# Tuning an antibody Fv against an archaeal DUF3892 protein

The target is a DUF3892 domain-containing protein from Archaea.

Target sequence: MTDKWADYLISAVKYNEKKYHIIKVRSHEDIGDKVGPSFEESRKTVVSNLKKGKTYCTIIMKEKWTKGAPIKIVQINGKEFIKTYSNNKEEDNLGELQEL

Starting Fv, numbered sequentially along each chain: VH: QVQLKESGPGLVAPSQSLSITCTVSGFSLTDYAVHWVRQPPGKGLEWLGVIEDRGNKVYNSALMSRLSINRDNSKSQVFLKLNSLQTDDTAIYYCARDKRPHPLIFAYWGQGTLVTVSA VL: DIQMTQSPASLSASVGETVTITCRASENVYLRLAWYQHKQGKSPQLLVYNTDKLAEGVPSRFSGSGSGTQFSLKINSLQPEDFGSYYCQHDYGDRLTFGGGTKLEIK

Backbone model:
Amino acid sequence: MTDKWADYLISAVKYNEKKYHIIKVRSHEDIGDKVGPSFEESRKTVVSNLKKGKTYCTIIMKEKWTKGAPIKIVQINGKEFIKTYSNNKEEDNLGELQEL
Amino acid sequence: QVQLKESGPGLVAPSQSLSITCTVSGFSLTDYAVHWVRQPPGKGLEWLGVIEDRGNKVYNSALMSRLSINRDNSKSQVFLKLNSLQTDDTAIYYCARDKRPHPLIFAYWGQGTLVTVSA
Amino acid sequence: DIQMTQSPASLSASVGETVTITCRASENVYLRLAWYQHKQGKSPQLLVYNTDKLAEGVPSRFSGSGSGTQFSLKINSLQPEDFGSYYCQHDYGDRLTFGGGTKLEIK
């Protein structure tokens, strides 16, 4: 009944010019019954939090906040990427989110 | 309430294929990943793979050439298929689900089903 | 893939004793480490996640600690229901690995 979707929720993302690397995201704390106030954080902070066991999930605003997908670290050829979908592409990819 | 239950063939011959069904209730397969784990007799747990909420799959590297995981969301079923069976594929096979907010950590498990690979 | 090495492989102890089981990862898994209990004839049961967080319903006599490549599960004041096998599991990345297990037997 207090099952939050994750520790943090990501509603928007800024990629580098070539769209393979995340520069920063718009995040929210998941308060359980609502999405907390937004704040921006770097890719480095998201990766650090994931390593510490914090969890992230994307969210999409339609008529209300709707759960997207869990975000994970995927290692490909010794490099770390953050993705919502496991594949062999050497890129970050959080799916369809607003661009910052 | 969350439940998972495996159903398998019991006994299968070497070189054949193994098919196991995990039937779930209390949640939607489009909301949660389902993992497969096995335990050979006298040995430890071995993660086999996962089908994630959006249908993508990740397999244990040692088994990926022989292993496939599929699902039927409308029947609440996840399927494990392992080809070219060997006797060391004998094991209890489990399906398991995570609990939010922690994906990849298995809070819910089926009862397991023993599969014996023998001539 | 990241290998998880548990020690000891087996351990004998009496009810009331305190035991510690260790787990070593071949690569840094940071804090992404879980522990499971597995009794013969039963399904595995989650005990600890994220290194030191107890799963719901798990008695406080269980505790986890560690970071990086070295982790421990401690069981204070062993009870009869605690005998069985214990497995660590990392969840760093998209492929998971269990340790080889530690069998805890009554002395």

All structures and binding effects here are computed by a model, not measured.

## Variant 1

Q: Heavy-chain Asp53 forms a salt bridge with target Lys67, and heavy-chain Val58 grazes target Ser86. What comes of mutating aspartate 53 to tyrosine and valine 58 to lysine?

A: The variant underperforms in silico, so the starting design remains the baseline. Tyr53 rests against target Lys67 and Pro70 and hydrogen-bonds to the Gly68 backbone, while Lys58 approaches target Lys72. The lost salt bridge, repulsion between lysines, or both could be responsible.

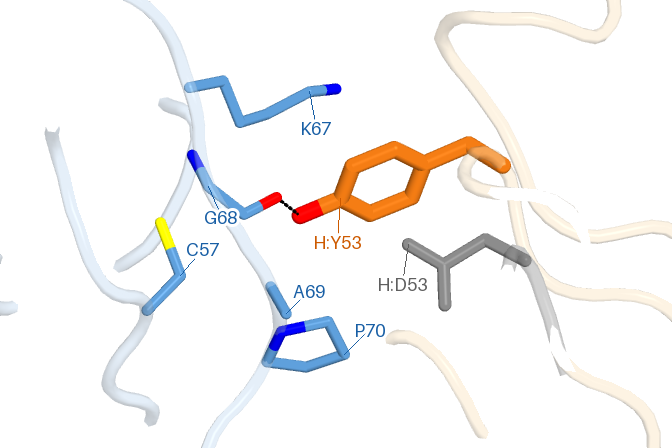
Heavy-chain aspartate 53 (gray) to tyrosine (orange), with target Lys67, Gly68 and Pro70 (blue). Throughout, dashed lines are the polar contacts of just the one model drawn; the text goes by what most predictions agree on, which may be fewer bonds.

## Variant 2

Q: Heavy-chain Pro101 touches target Lys4 and Ala6, and its backbone hydrogen-bonds to Thr55. Light-chain Tyr92 contacts target Lys51 and Ile73 and hydrogen-bonds to Gln75 and Glu80. What about proline 101 to leucine with tyrosine 92 to alanine?

A: Predicted affinity falls steeply. The model cannot place this variant reliably, so no contacts are available to explain the drop.

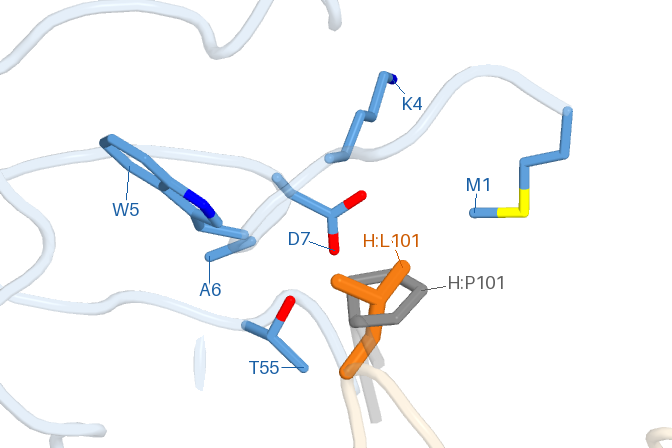
Heavy-chain proline 101 to leucine, with target Lys4, Ala6 and Thr55.

## Variant 3

Q: Suppose heavy-chain proline 101 to leucine comes instead with heavy-chain aspartate 53 to asparagine, at the salt bridge to target Lys67?

A: This scores far below the baseline. Leu101 keeps proline's contacts and adds target Trp5, but neutral Asn53 only skims the target. The missing charge or a more flexible loop may be the cost.

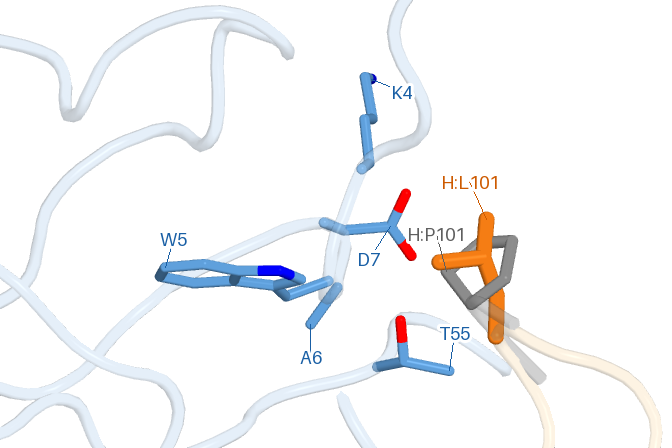
Heavy-chain proline 101 to leucine, with target Lys4, Trp5 and Ala6.

## Variant 4

Q: What does heavy-chain proline 101 to lysine do alone, at the contact with target Lys4, Ala6 and Thr55?

A: The Fv is much less likely to bind, by the model. Lys101 gains a salt bridge to target Asp7 but loses the Lys4 contact and the Thr55 hydrogen bond. Proline's ring restricts the backbone, which plausibly holds CDR-H3 in a fitting shape.

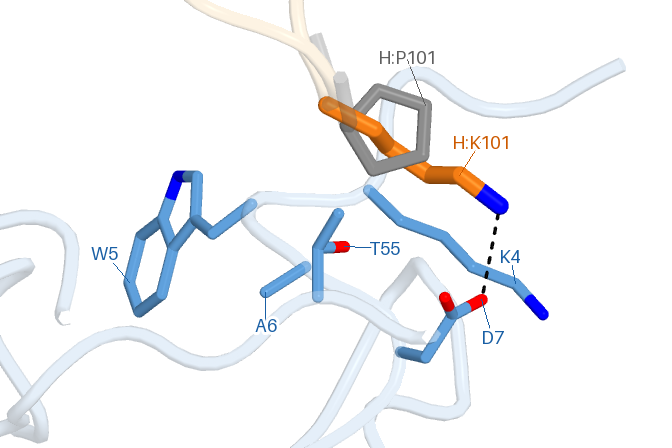
Heavy-chain proline 101 to lysine, with target Ala6, Asp7 and Thr55.

## Variant 5

Q: Heavy-chain His102 brushes target Gly53 and Thr55; light-chain Tyr30 leans on target Lys51 and hydrogen-bonds to it. How do histidine 102 to tyrosine and tyrosine 30 to tryptophan fare?

A: The pair is predicted to be harmful. Tyr102 settles against target Thr55, while Trp30 meets target Lys51 without the hydrogen bond. Either larger ring might fit poorly, but the contacts leave the cause unclear.

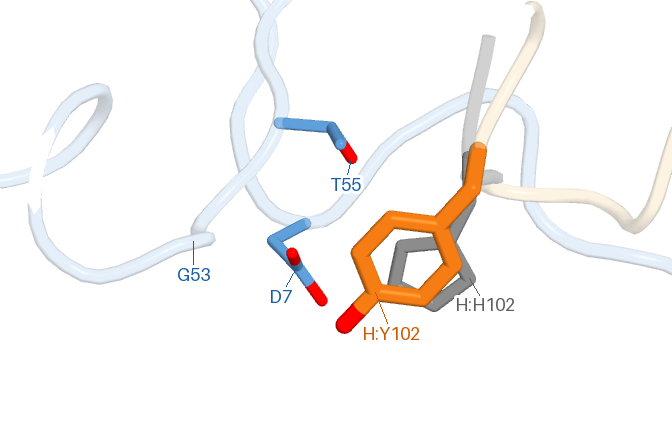
Heavy-chain histidine 102 to tyrosine, with target Gly53 and Thr55.

## Variant 6

Q: How does an uncharged mutation, heavy-chain proline 101 to glutamine, do beside target Lys4, Ala6 and Thr55?

A: Predicted affinity falls. Gln101 retains only target Lys4. Heavy-chain Arg100 gains a hydrogen bond to that residue's backbone but leaves target Trp5, again suggesting that proline positions the loop.

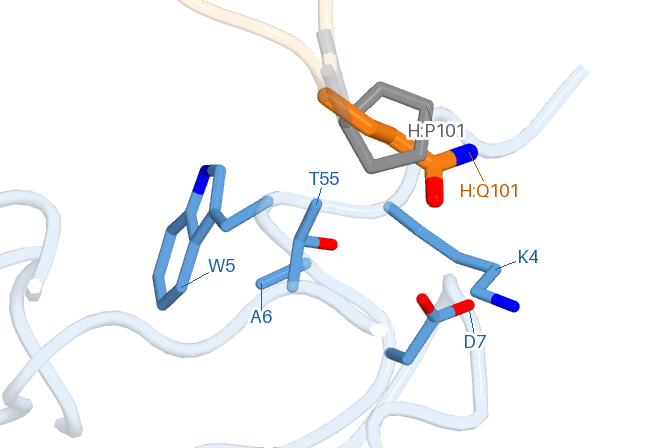
Heavy-chain proline 101 to glutamine, with target Lys4, Ala6 and Thr55.

## Variant 7

Q: Heavy-chain Arg100 lies against target Trp5 and the like-charged Lys67. What if arginine 100 to tyrosine accompanies the neighboring proline 101 to leucine?

A: The variant underperforms badly in silico. Tyr100 hydrogen-bonds to the backbone of target Lys4; Leu101 touches target Trp5, Ala6 and Thr55 without proline's hydrogen bond. Any relief from repulsion apparently cannot offset what is lost.

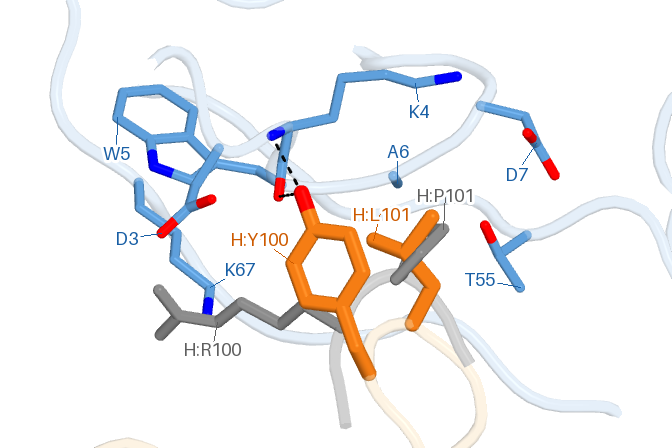
Heavy-chain arginine 100 to tyrosine and proline 101 to leucine, with target Lys4, Trp5 and Thr55.

## Variant 8

Q: And heavy-chain arginine 100 to glutamine with proline 101 to methionine, facing that same patch around target Trp5?

A: These score below the baseline, still the starting design. Gln100 now meets target Pro70, and Met101 meets target Trp5, Lys67 and Pro70. The change of partners suggests a loop displaced from its seat.

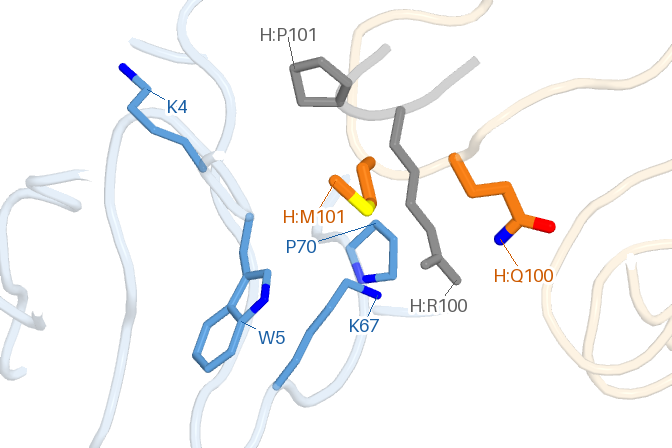
Heavy-chain arginine 100 to glutamine and proline 101 to methionine, with the old binder overlaid on the new pose near target Trp5, Lys67 and Pro70.

## Variant 9

Q: Light-chain Gly93 makes only glancing contact with target Ile73. What follows from glycine 93 to tyrosine?

A: Predicted affinity rises, and this becomes the baseline. Tyr93 lies against target Ile73, Gln75 and Glu80, hydrogen-bonding to Gln75 and Glu80, while light-chain Tyr92 gives up its bond to target Gln75. The ring probably covers surface that glycine leaves bare.

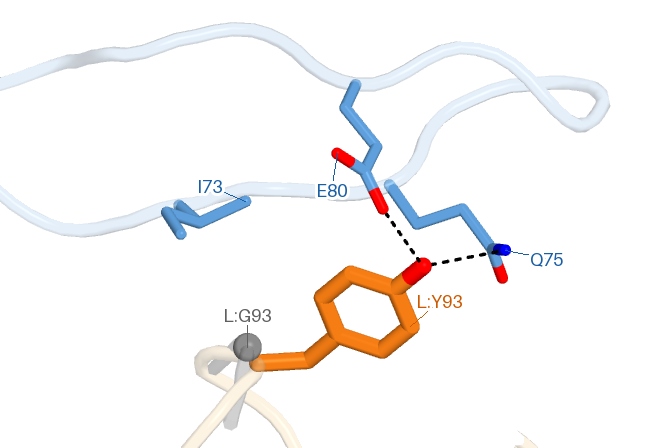
Light-chain glycine 93 to tyrosine, with target Ile73, Gln75 and Glu80.

## Variant 10

Q: Heavy-chain Arg54 hydrogen-bonds to target Thr84 and touches Tyr85; heavy-chain Arg100 touches target Trp5 and Lys67. What about arginine 54 to aspartate with arginine 100 to tyrosine?

A: Together they are predicted to be very harmful. Asp54 hardly reaches the target. Tyr100 nestles among target Trp5, Cys57, Lys67 and Pro70, but heavy-chain Pro101 loses its hydrogen bond to target Thr55. An ill-suited negative charge or a disturbed CDR-H3 could explain it.

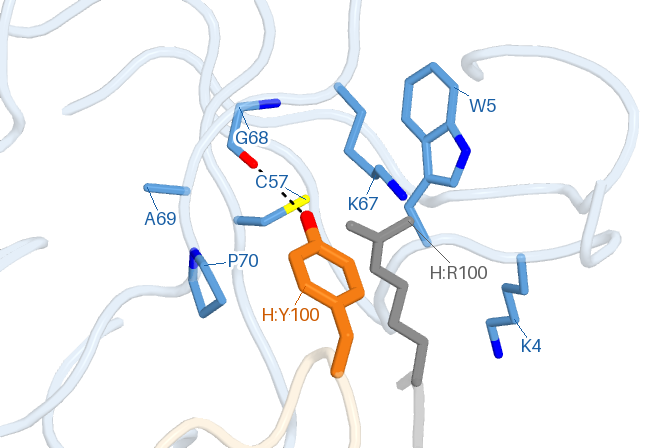
Heavy-chain arginine 100 to tyrosine, with target Trp5, Cys57, Lys67 and Pro70.

## Variant 11

Q: Heavy-chain Asp31 grazes target Lys67; light-chain Tyr92 contacts target Lys51, Ile73 and Glu80. Where do aspartate 31 to serine and tyrosine 92 to tryptophan lead?

A: The variant outperforms the baseline in silico, and both mutations carry forward. Ser31 makes no lasting contact, while Trp92 spreads over target Leu50, Lys51 and Ile73. Its broader ring may suit this largely nonpolar patch, though neither mutation is tested alone.

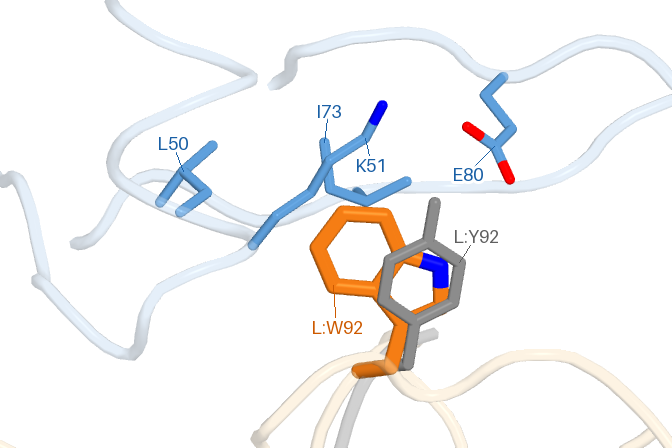
Light-chain tyrosine 92 to tryptophan, with target Leu50, Lys51 and Ile73.

## Variant 12

Q: Light-chain Arg32 hydrogen-bonds to the target backbone at Leu50 and Lys54, as light-chain Asn50 does at Lys52. What do arginine 32 to glutamine and asparagine 50 to leucine bring?

A: Predicted affinity drops sharply. Gln32 keeps only the bond to target Leu50, and the new leucine's side chain cannot hydrogen-bond. Light-chain Leu31 also loses its backbone bond to target Lys51. This network probably anchors the light chain.

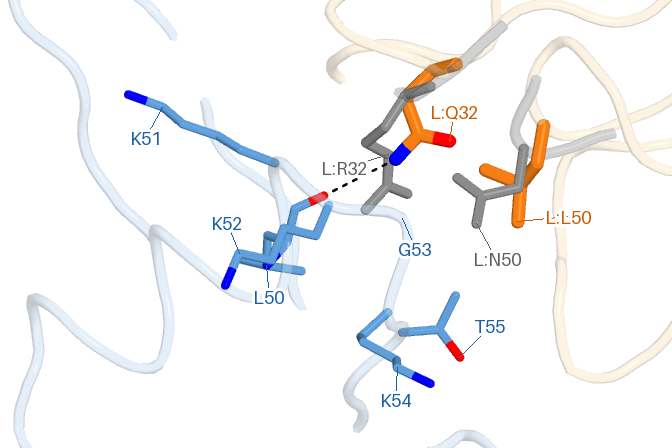
Light-chain arginine 32 to glutamine and asparagine 50 to leucine, with target Leu50, Lys52 and Lys54.

## Variant 13

Q: Heavy-chain Arg54 now rests on target Ala69, and heavy-chain Phe106 has no consistent target contact. How about arginine 54 to isoleucine with phenylalanine 106 to isoleucine?

A: The Fv is more likely to bind, by the model, and becomes the baseline. Ile54 keeps target Ala69, Ile106 stays off the interface, and heavy-chain Asn56 gains a hydrogen bond to the target's Thr84 backbone. A nonpolar partner may suit alanine better, but Ile106 could also act indirectly.

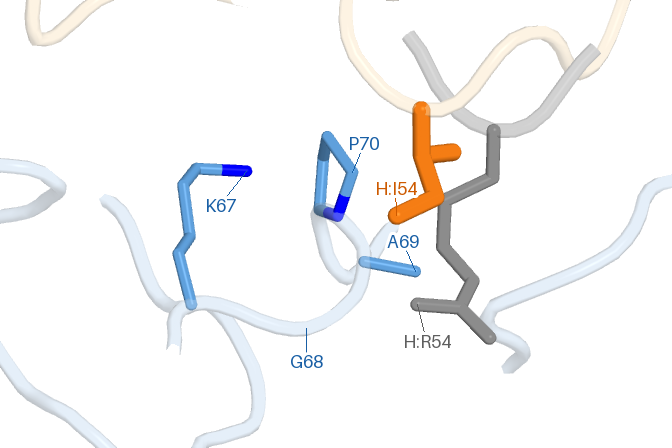
Heavy-chain arginine 54 to isoleucine, with target Ala69 and Pro70.

## Variant 14

Q: Light-chain Tyr30 lies against target Lys51. What is the effect of tyrosine 30 to phenylalanine?

A: The mutation is predicted to be harmless, with no clear gain, so the baseline stays. Phe30 keeps that contact, suggesting that the hydroxyl is dispensable here.

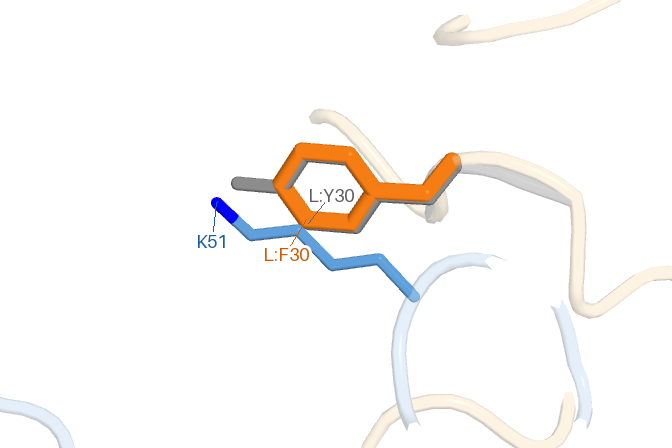
Light-chain tyrosine 30 to phenylalanine, with target Lys51.

## Variant 15

Q: Light-chain Asn50 hydrogen-bonds to the target's Lys52 backbone; light-chain Trp92 covers target Leu50, Lys51 and Ile73 and hydrogen-bonds to Glu80. What about asparagine 50 to threonine with tryptophan 92 to asparagine?

A: This scores below the baseline. Both new side chains only skim the target, so the lost hydrogen bonds and aromatic surface are the likely cost.

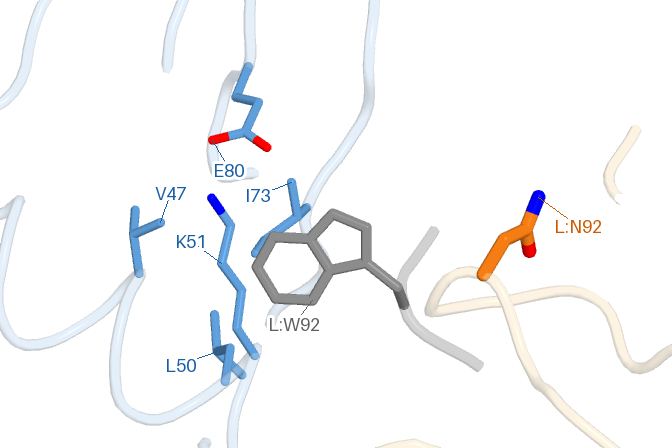
Light-chain tryptophan 92 to asparagine, with target Leu50, Lys51, Ile73 and Glu80.

## What this target wants

Variant 13 is the best design, with predicted affinity far above the start. It carries heavy-chain Ser31, Ile54 and Ile106, and light-chain Trp92 and Tyr93.

Final sequence: VH: QVQLKESGPGLVAPSQSLSITCTVSGFSLTSYAVHWVRQPPGKGLEWLGVIEDIGNKVYNSALMSRLSINRDNSKSQVFLKLNSLQTDDTAIYYCARDKRPHPLIIAYWGQGTLVTVSA VL: DIQMTQSPASLSASVGETVTITCRASENVYLRLAWYQHKQGKSPQLLVYNTDKLAEGVPSRFSGSGSGTQFSLKINSLQPEDFGSYYCQHDWYDRLTFGGGTKLEIK

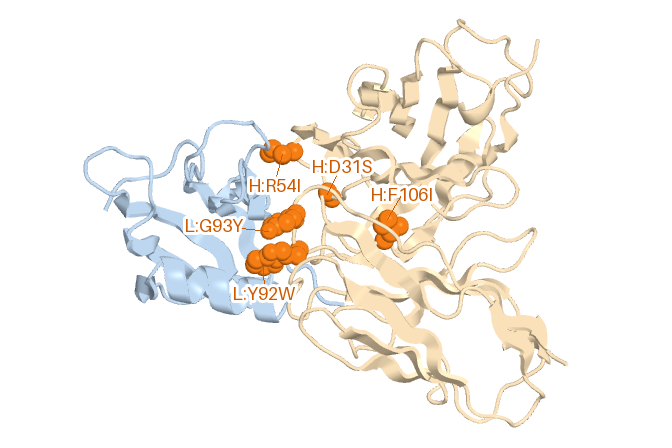
The final complex, with the target pale blue, the binder pale orange and side chains that differ from the start as orange spheres.

On the light chain, the predictions favor large aromatics at 92 and 93, covering target Leu50, Lys51 and Ile73 and hydrogen-bonding to Gln75 and Glu80. Only Tyr93 shows its benefit in isolation. They also favor light-chain Arg32 and Asn50 as hydrogen-bond donors to the target backbone, while light-chain position 30 accepts tyrosine or phenylalanine.

On the heavy chain, they favor proline at 101, against target Lys4, Ala6 and Thr55. The best design also keeps acidic heavy-chain Glu52 and Asp53 opposite target Lys72 and Lys67, nonpolar heavy-chain Ile54 against target Ala69, and heavy-chain Arg100 bonded to the target backbone at Asp3 and Lys4.

The predictions argue most directly against replacing heavy-chain Pro101. From paired mutations, they also discourage removing the charge at heavy-chain 53, placing aspartate at heavy-chain 54 or lysine near target Lys72, shrinking light-chain 92, and giving up the light chain's bonds to the target backbone.